Biochemist: An arginine sits among phenylalanines on the strands of this site, offering a charge in a largely greasy patch. The target is an SRPBCC family protein from Actinomycetes, and the binder is a helical miniprotein of 88 residues.

Target: MPTNTALSRSIAIDATPAKVFAFVADPHNLPLWAPGAVQSVEPSGDAWIFHNGADARRVTVRTSEEHGTVDLLFGEGPGVFTRVIPNGTGAEYQFTLFFPEGSPQDALDAQSTVIAEELTTVRTLCENQ

Starting binder: GLIELFKEKIEKAEDPEKLFKLFLKVVYRYAEGKFTEEDLEGLSEEEKEDELEILREAIKKISSRAELRFILLNVMDIFYKVVRRRRQ

Here is the predicted structure of the unmutated complex.
């Protein structure tokens, strides 16, 4: 497979890395900050079922508190990769999504806007908790 | 639903990469207001009717850019599986 095009954004959050990690590592919180993509979740064995309208998908949520990583694995596709990094007394939350090489610019622009909005929501919820 | 229909079409496609890229182009442009139902009807003269079915269903379902993330991740998984299977 050719190298995919990465779309990566990050945001500085005035909350401890541990607090941000606890929030983003809990899939129950996905509908709070990514409601357009995930409307509800439920545990399913060693994975989770993510719901979007009538569609449902089993997703592996791979976490490491030591490294601050929270990865959402969608089978053989690249998935979503995120990381909470210490940034002074606060945190930097990074979010990376992949598109096949040559994907339309409209797709990248649309998702870049959505990710920016979602990261702002993570910041708001983590700073107000 | 839409994901299952995509799976059916991509698995049968003569050129799955072409169909996948067409799907992404249409759904994202439609969600941005840059692709209309009239544009879709224009494609009916150039593309296989069987492949147009998935595009019609996609534009009926899609209501927001955020919803497309879920669709993208699922269709990428399906596409990767098809490509790997055909290369074996």
């Amino acid at each position: 497979m050719p190298t995919n095009t990465a779309l990566s954004r990050s945001i500085a959050i005035d909350a401890t890395p541990a607090k941000v990690f606890a929030f983003v590592a809990d899939p129950h919180n996905l509908p709070l900050w990514a409601p357009g993509a995930v409307q509800s979740v439920e545990p399913s064995g060693d994975a989770w079922i993510f719901h979007n309208g009538a569609d449902a998908r089993r997703v592996t949520v791979r976490t490491s508190e030591e490294h601050g990583t929270v990865d959402l694995l969608f089978g053989e596709g690249p998935g979503v990769f995120t990381r909470v990094i210490p940034n002074g007394t606060g945190a930097e939350y990074q979010f990376t999504l992949f598109f096949p090489e040559g994907s339309p610019q409209d797709a990248l622009d649309a998702q870049s806007t959505v990710i920016a909005e979602e990261l702002t929501t993570v910041r708001t919820l983590c700073e107000n908790q | 639903g839409l994901i299952e229909l995509f799976k059916e079409k991509i698995e049968k496609a003569e050129d799955p990469e072409k169909l996948f890229k067409l799907f992404l182009k249409v759904v994202y442009r439609y969600a941005e207001g840059k692709f209309t139902e009239e544009d879709l009807e224009g494609l009916s003269e150039e593309e296989k009717e069987d492949e147009l079915e998935i595009l019609r269903e996609a534009i009926k379902k899609i209501s927001s850019r955020a919803e497309l993330r879920f669709i993208l991740l699922n269709v990428m998984d399906i596409f990767y599986k098809v490509v790997r299977r055909r290369r074996q």

Structural biologist: Every structure and binding outcome here is a computer prediction, with nothing measured. Each round makes substitutions in the binder and compares the result with the parent, the best design so far.

Biochemist: The first round is D77E, in helix 4. Would swapping the parent for this variant improve our hit?

Structural biologist: No, it's predicted to be a lateral change, so D77 stays. Both acids form a salt bridge with target R57 and a hydrogen bond to the backbone of target E76. The site seems to accept the extra methylene while those interactions survive.

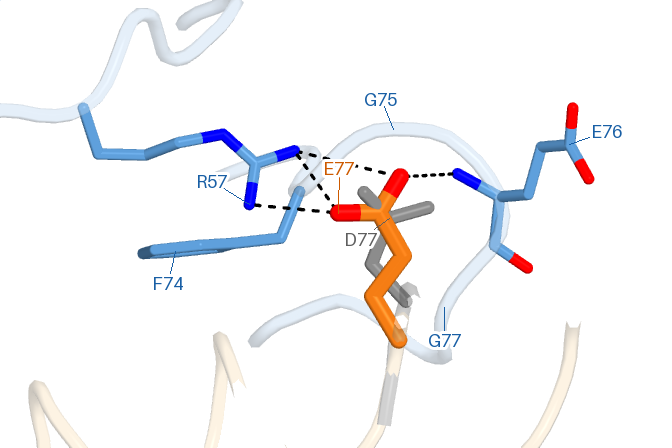
D77E beside target R57, F74 and E76, with the old side chain gray, the new one orange and target residues blue. In every panel, a dashed line is a polar contact in that particular model; the discussion ignores those that don't recur across predictions.

Biochemist: Gain, loss or no change from K21R, in helix 2?

Structural biologist: No change in the prediction, and the parent stands. Lysine only grazes target E101, whereas arginine hydrogen-bonds to its backbone. A bond to a loop may do little more than replace one to water.

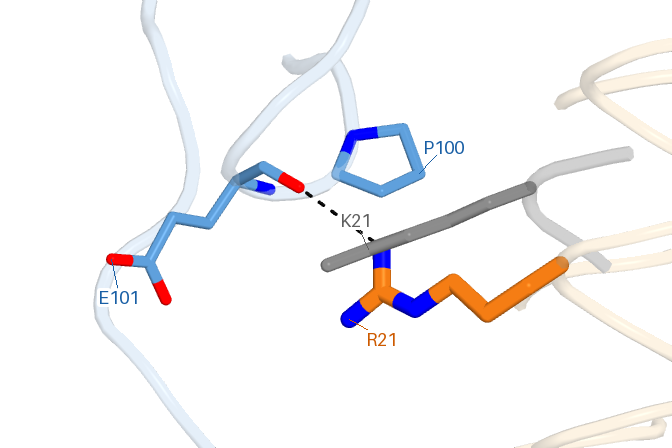
K21R near target P100 and E101.

Biochemist: Tell me what K21N does to affinity for the target.

Structural biologist: It raises predicted affinity, and N21 is carried forward. Asparagine merely brushes the target loop from G102 to P104. Elsewhere, binder L24 gains target P104, binder R65 gains target V114, and binder Y28 hydrogen-bonds to target Q111, though contacts with target F99 and M1 are lost. The benefit may be indirect, with a shorter side chain letting helix 2 settle differently.

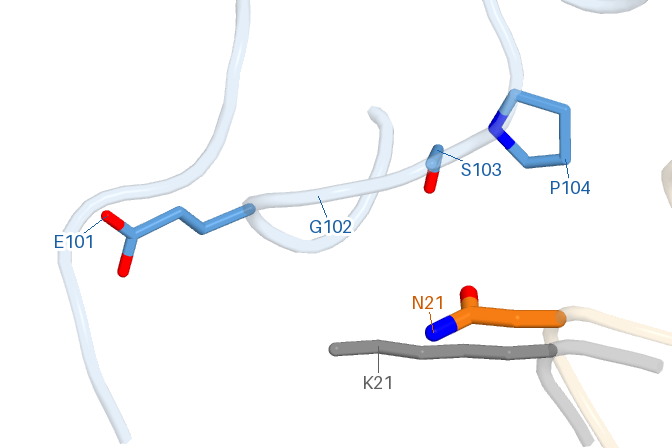
K21N along the target loop from E101 to P104.

Biochemist: How does the Y28N variant stack up against the parent on binding?

Structural biologist: Far behind it in the prediction. From helix 2, the tyrosine lies against target D106, A107, A110 and Q111, hydrogen-bonding to the last. Asparagine reaches only target P104 and A107. It is probably too short to cover that helical surface, and Y28 stays.

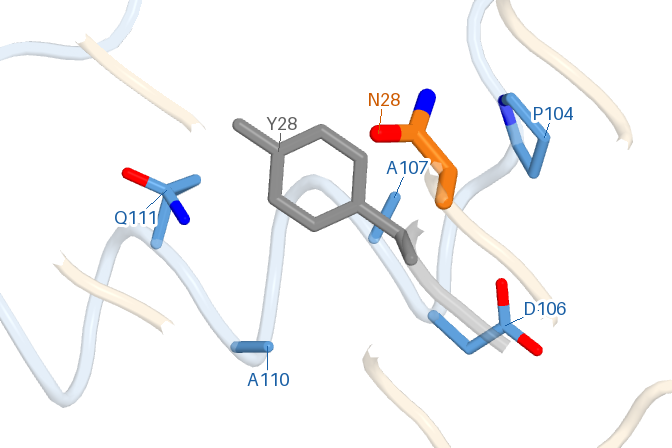
Y28N facing target P104, D106, A107, A110 and Q111.

Biochemist: Would taking L24E, E32I and R69H together improve on the parent?

Structural biologist: No, that's a large predicted setback. In helix 4, binder R69 forms a salt bridge with target E118 and a hydrogen bond with target Q111. Histidine loses both, keeping only its packing against target L97. The new E24 hydrogen-bonds to target S103, and the new I32 meets target D106. I suspect the missing arginine, but this round can't apportion the blame.

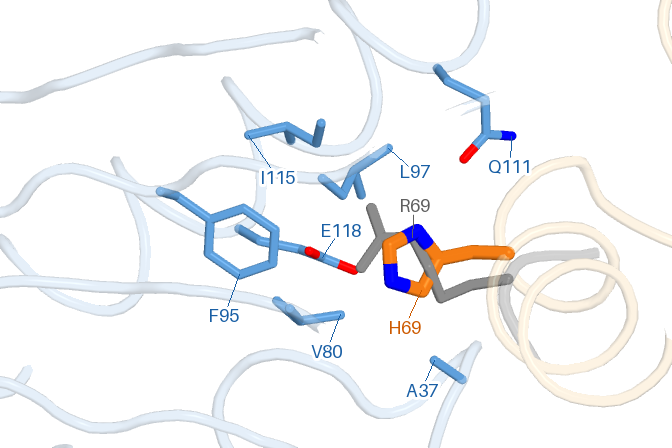
R69H among target F95, L97, Q111 and E118.

Biochemist: Gain, loss or no change from D77P, F79I and Y80F, all in helix 4?

Structural biologist: A large predicted loss. The variant has no reliable modelled placement, so I can't describe its contacts. In the parent, D77 pairs with target R57, F79 rests on target P100, and Y80 hydrogen-bonds to target N4. Proline removes the charge and could distort the helix, while phenylalanine lacks tyrosine's hydroxyl.

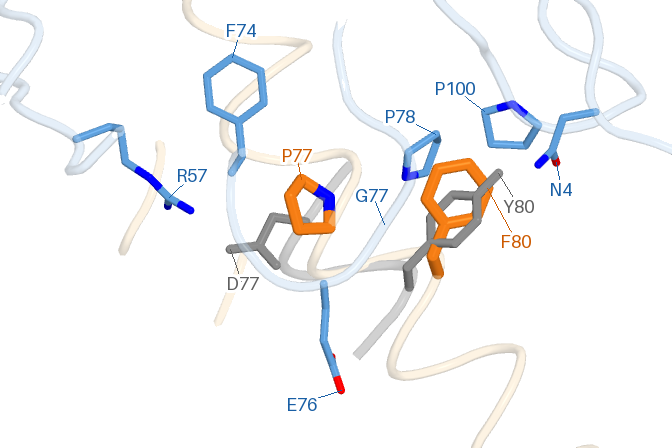
Y80F and D77P with target N4, R57, E76 and P78.

Biochemist: What does N74L, in the same helix, do to affinity?

Structural biologist: It lowers predicted affinity sharply. Asparagine both touches and hydrogen-bonds to target R57, whereas leucine only touches it. Binder D77 also loses contact with target F74. The arginine apparently needs a polar partner here, so the binder keeps N74.

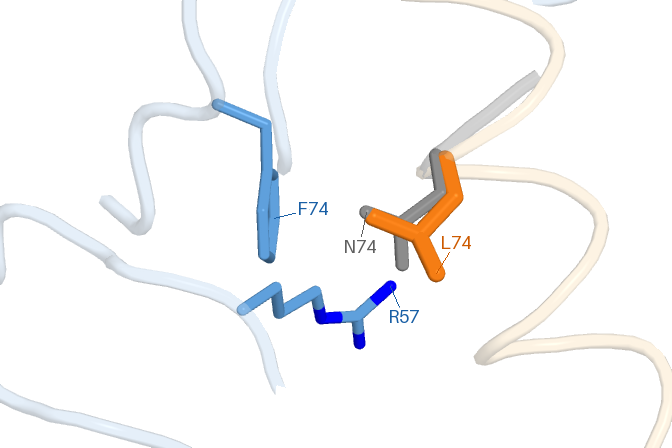
N74L beside target R57 and F74.

Biochemist: How does E51I, in helix 3, compare with the parent?

Structural biologist: It's ahead on predicted binding and becomes the parent. Neither glutamate nor isoleucine makes a lasting contact with the target, so the contacts don't explain this gain.

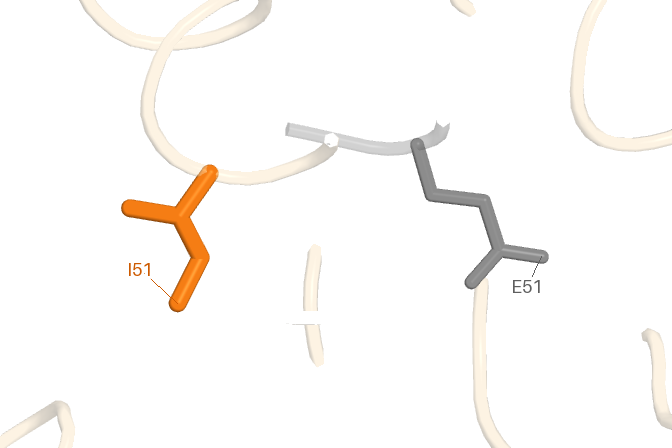
E51I with the old binder overlaid on the new pose and no target residue near enough to draw.

Biochemist: Would swapping the parent for the R69Y variant help?

Structural biologist: No, it's a large computed setback. Tyrosine nestles against target A37, V80, F95 and L97, but gives up the salt bridge to target E118 and the hydrogen bond to target Q111. As the histidine variant also suggests, a ring seems a poor replacement for arginine's reach and charge.

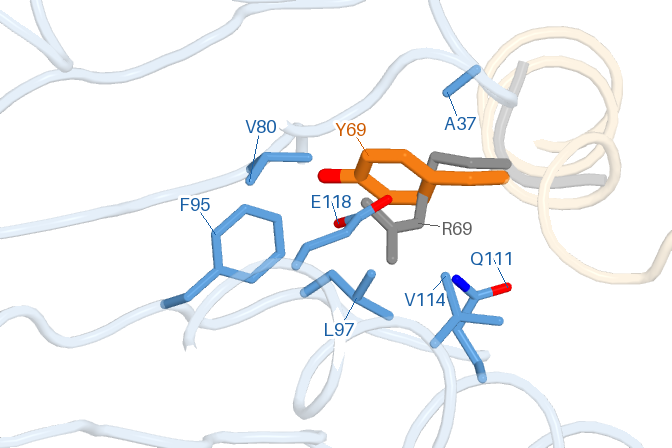
R69Y among target A37, V80, F95, L97, Q111 and E118.

Biochemist: Gain, loss or no change from L24Y, K25S and N74E?

Structural biologist: A heavy loss, as modelled. Binder L24 and K25 both lean on target P104. The tyrosine moves to target F99 and A107, and the serine has no stable partner. Glutamate forms a salt bridge with target R57, while binder Y28 loses its hold on target Q111. An attractive new charge pair doesn't rescue the combination, and its own effect is unresolved.

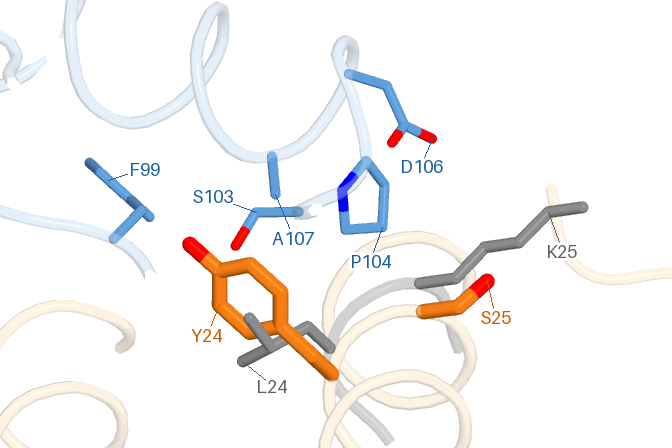
L24Y and K25S near target F99, P104 and A107.

Biochemist: Tell me what M76W, in helix 4, does to affinity.

Structural biologist: It greatly lowers the computed affinity. Methionine fits against target P78 and F99. Tryptophan also reaches target N4, F98 and P100, but the binder shifts, and helix 2 loses contacts with target P104 and D106. The rigid ring probably finds room at the expense of the neighbouring interface.

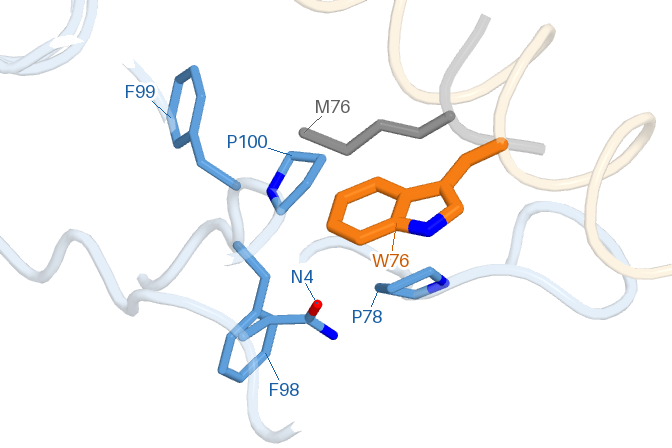
M76W against target N4, P78, F98, F99 and P100.

Biochemist: How does F20H, in helix 2, stack up?

Structural biologist: Behind the parent on predicted binding. Either ring contacts target P100, but the surrounding contacts rearrange, and binder Y28 loses its hydrogen bond to target Q111. The less polar phenylalanine may suit proline's hydrocarbon ring better, and it stays.

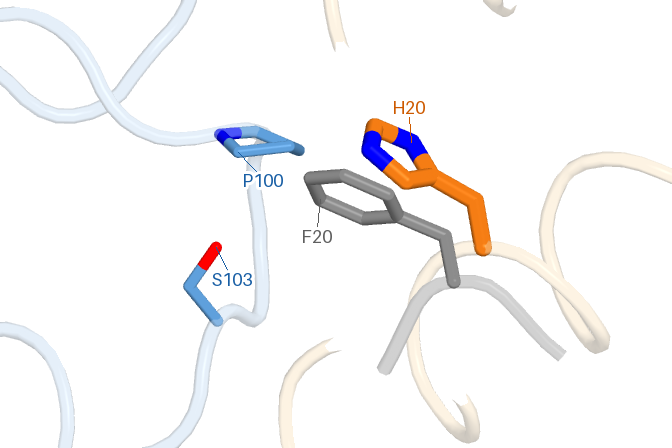
F20H near target P100 and S103.

Biochemist: Would N74Y improve our hit?

Structural biologist: No, a large setback is predicted. Like leucine, tyrosine touches target R57 without reproducing asparagine's hydrogen bond. Having a polar group is apparently not enough when it sits so far from the backbone.

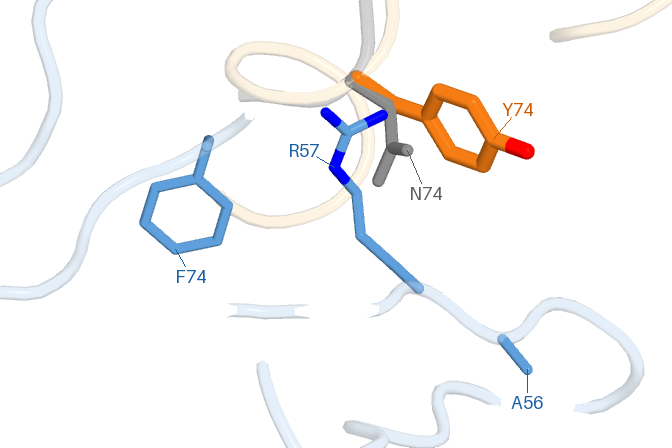
N74Y beside target A56, R57 and F74.

Biochemist: Gain, loss or no change from I3Y, M76L and D77G?

Structural biologist: A large computed loss. The tyrosine in helix 1 gains a hydrogen bond to target D55, and the leucine trades target P78 and F99 for P100. Glycine gives up the aspartate's bonds to target R57 and the E76 backbone, and it tends to destabilize helices. That makes D77G a plausible cause, though it isn't tested alone.

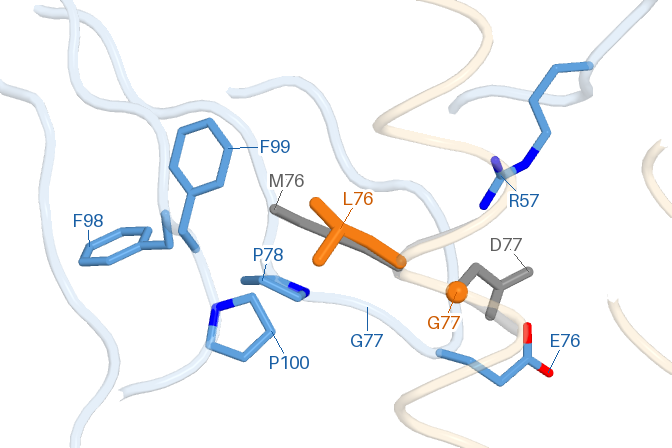
D77G and M76L with target R57, E76, P78, F99 and P100.

Biochemist: What do K9L, K61I and A66K together do to affinity?

Structural biologist: They leave predicted affinity about the same, so none is kept. In helix 3, isoleucine loses the lysine's hydrogen bonds to target N52 and its salt bridge with target D55. The new L9 and K66 have no persistent target contacts, but binder R69 and F70 gain backbone hydrogen bonds with target G36. These changes may offset each other.

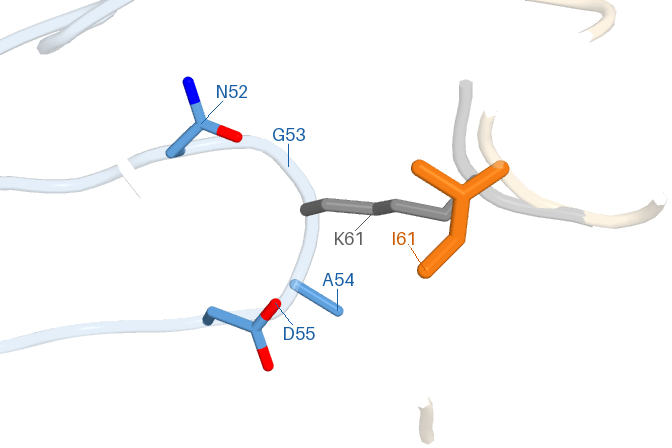
K61I near target N52, G53, A54 and D55.

Biochemist: How does a variant with L19F, R65P and F70Y stack up against the parent?

Structural biologist: Ahead of it in the prediction, and all three are carried forward. In helix 4, Y70 keeps most of the phenylalanine's packing, including target F50, and adds hydrogen bonds to the backbone of target A56 and R57. Proline loses the arginine's salt bridge with target E117, but stays against target A110, and its backbone hydrogen-bonds to target Q111. Binder position 19 remains off the interface. The added hydroxyl is an appealing explanation, but the gain belongs to the set.

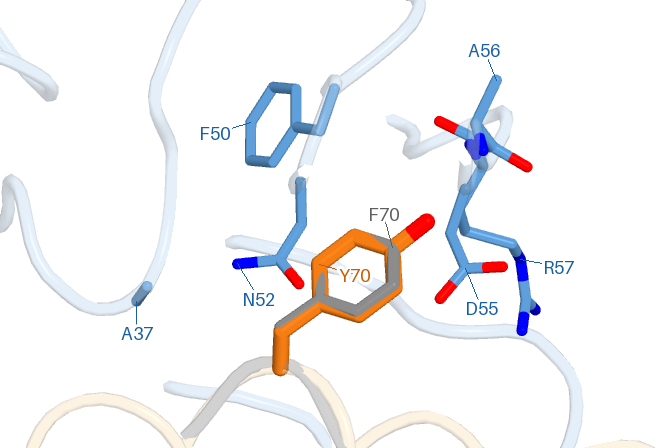
F70Y among target A37, F50, N52, A56 and R57.

Biochemist: Would replacing that parent with the K61I, E67S and Y70F variant be an improvement?

Structural biologist: No, it's a predicted setback. Phenylalanine loses the tyrosine's bonds to the target backbone and its packing against target A37 and F50. Isoleucine again drops the bonds to target N52 and D55, while binder position 67 only skims the surface either way. This fits a useful role for the hydroxyl without isolating it.

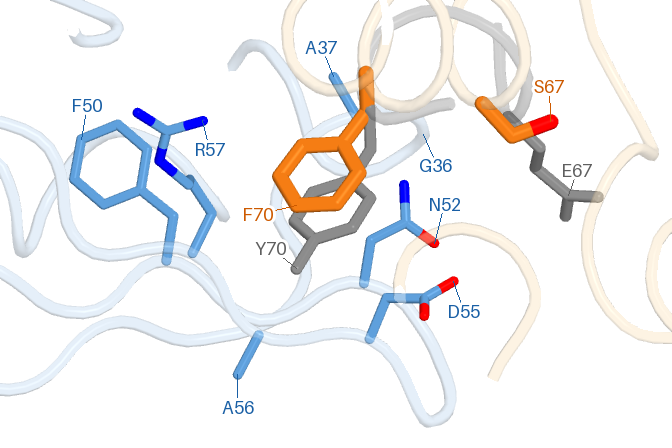
Y70F and E67S near target G36, F50, N52, A56 and R57.

Biochemist: Gain, loss or no change from N21L, P65W and D77W?

Structural biologist: A large loss in predicted binding, so the parent stays. Binder W77 hydrogen-bonds to the backbone of target F74 but cannot form the salt bridge with target R57. Binder W65 adds contact with target A107, and L21 just grazes target E101. Meanwhile, binder Y28 loses target A110 and its bond to target Q111. Both lost charge and added bulk could contribute.

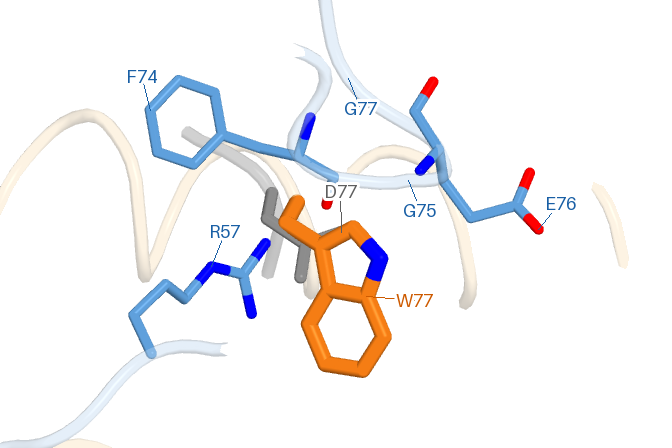
D77W beside target R57, F74, G75 and E76.

Biochemist: Which design comes out best overall?

Structural biologist: The one carrying L19F, K21N, E51I, R65P and F70Y. Its predicted binding is far better than that of the starting design, and its interface is modelled with confidence.

Final binder: GLIELFKEKIEKAEDPEKFFNLFLKVVYRYAEGKFTEEDLEGLSEEEKEDILEILREAIKKISSPAELRYILLNVMDIFYKVVRRRRQ

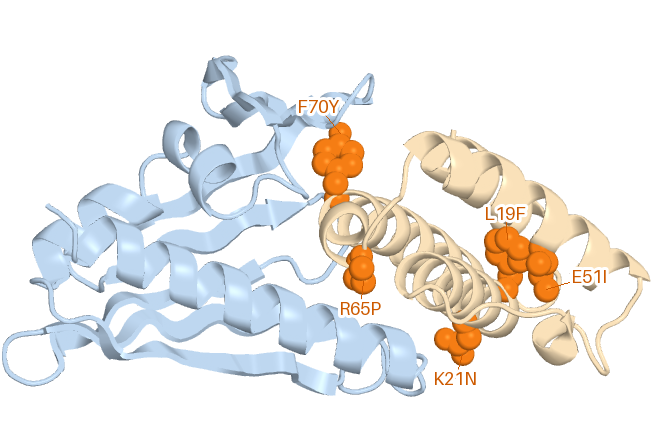
The final complex, with the target pale blue, the binder pale orange and side chains that differ from the start as orange spheres.

Biochemist: So what does this target want from a binder?

Structural biologist: The predictions favor well-placed polar groups along helix 4. Target R57 is best served by a short amide at binder position 74 and an acid at 77, either aspartate or glutamate. Arginine at binder position 69 reaches target Q111 and E118. Around these, the favored binder has a flexible methionine at 76 and tyrosines at 70 and 80 that both pack and hydrogen-bond, though the evidence for those tyrosines comes only from combined substitutions.

On helix 2, the predictions favor tyrosine at 28 against the target helix, phenylalanine at 20 against target P100, and asparagine over lysine or arginine at 21. They argue against shrinking position 28, crowding position 76, or giving up the polar bonds at 69, 74 and 77 for more hydrophobic contact.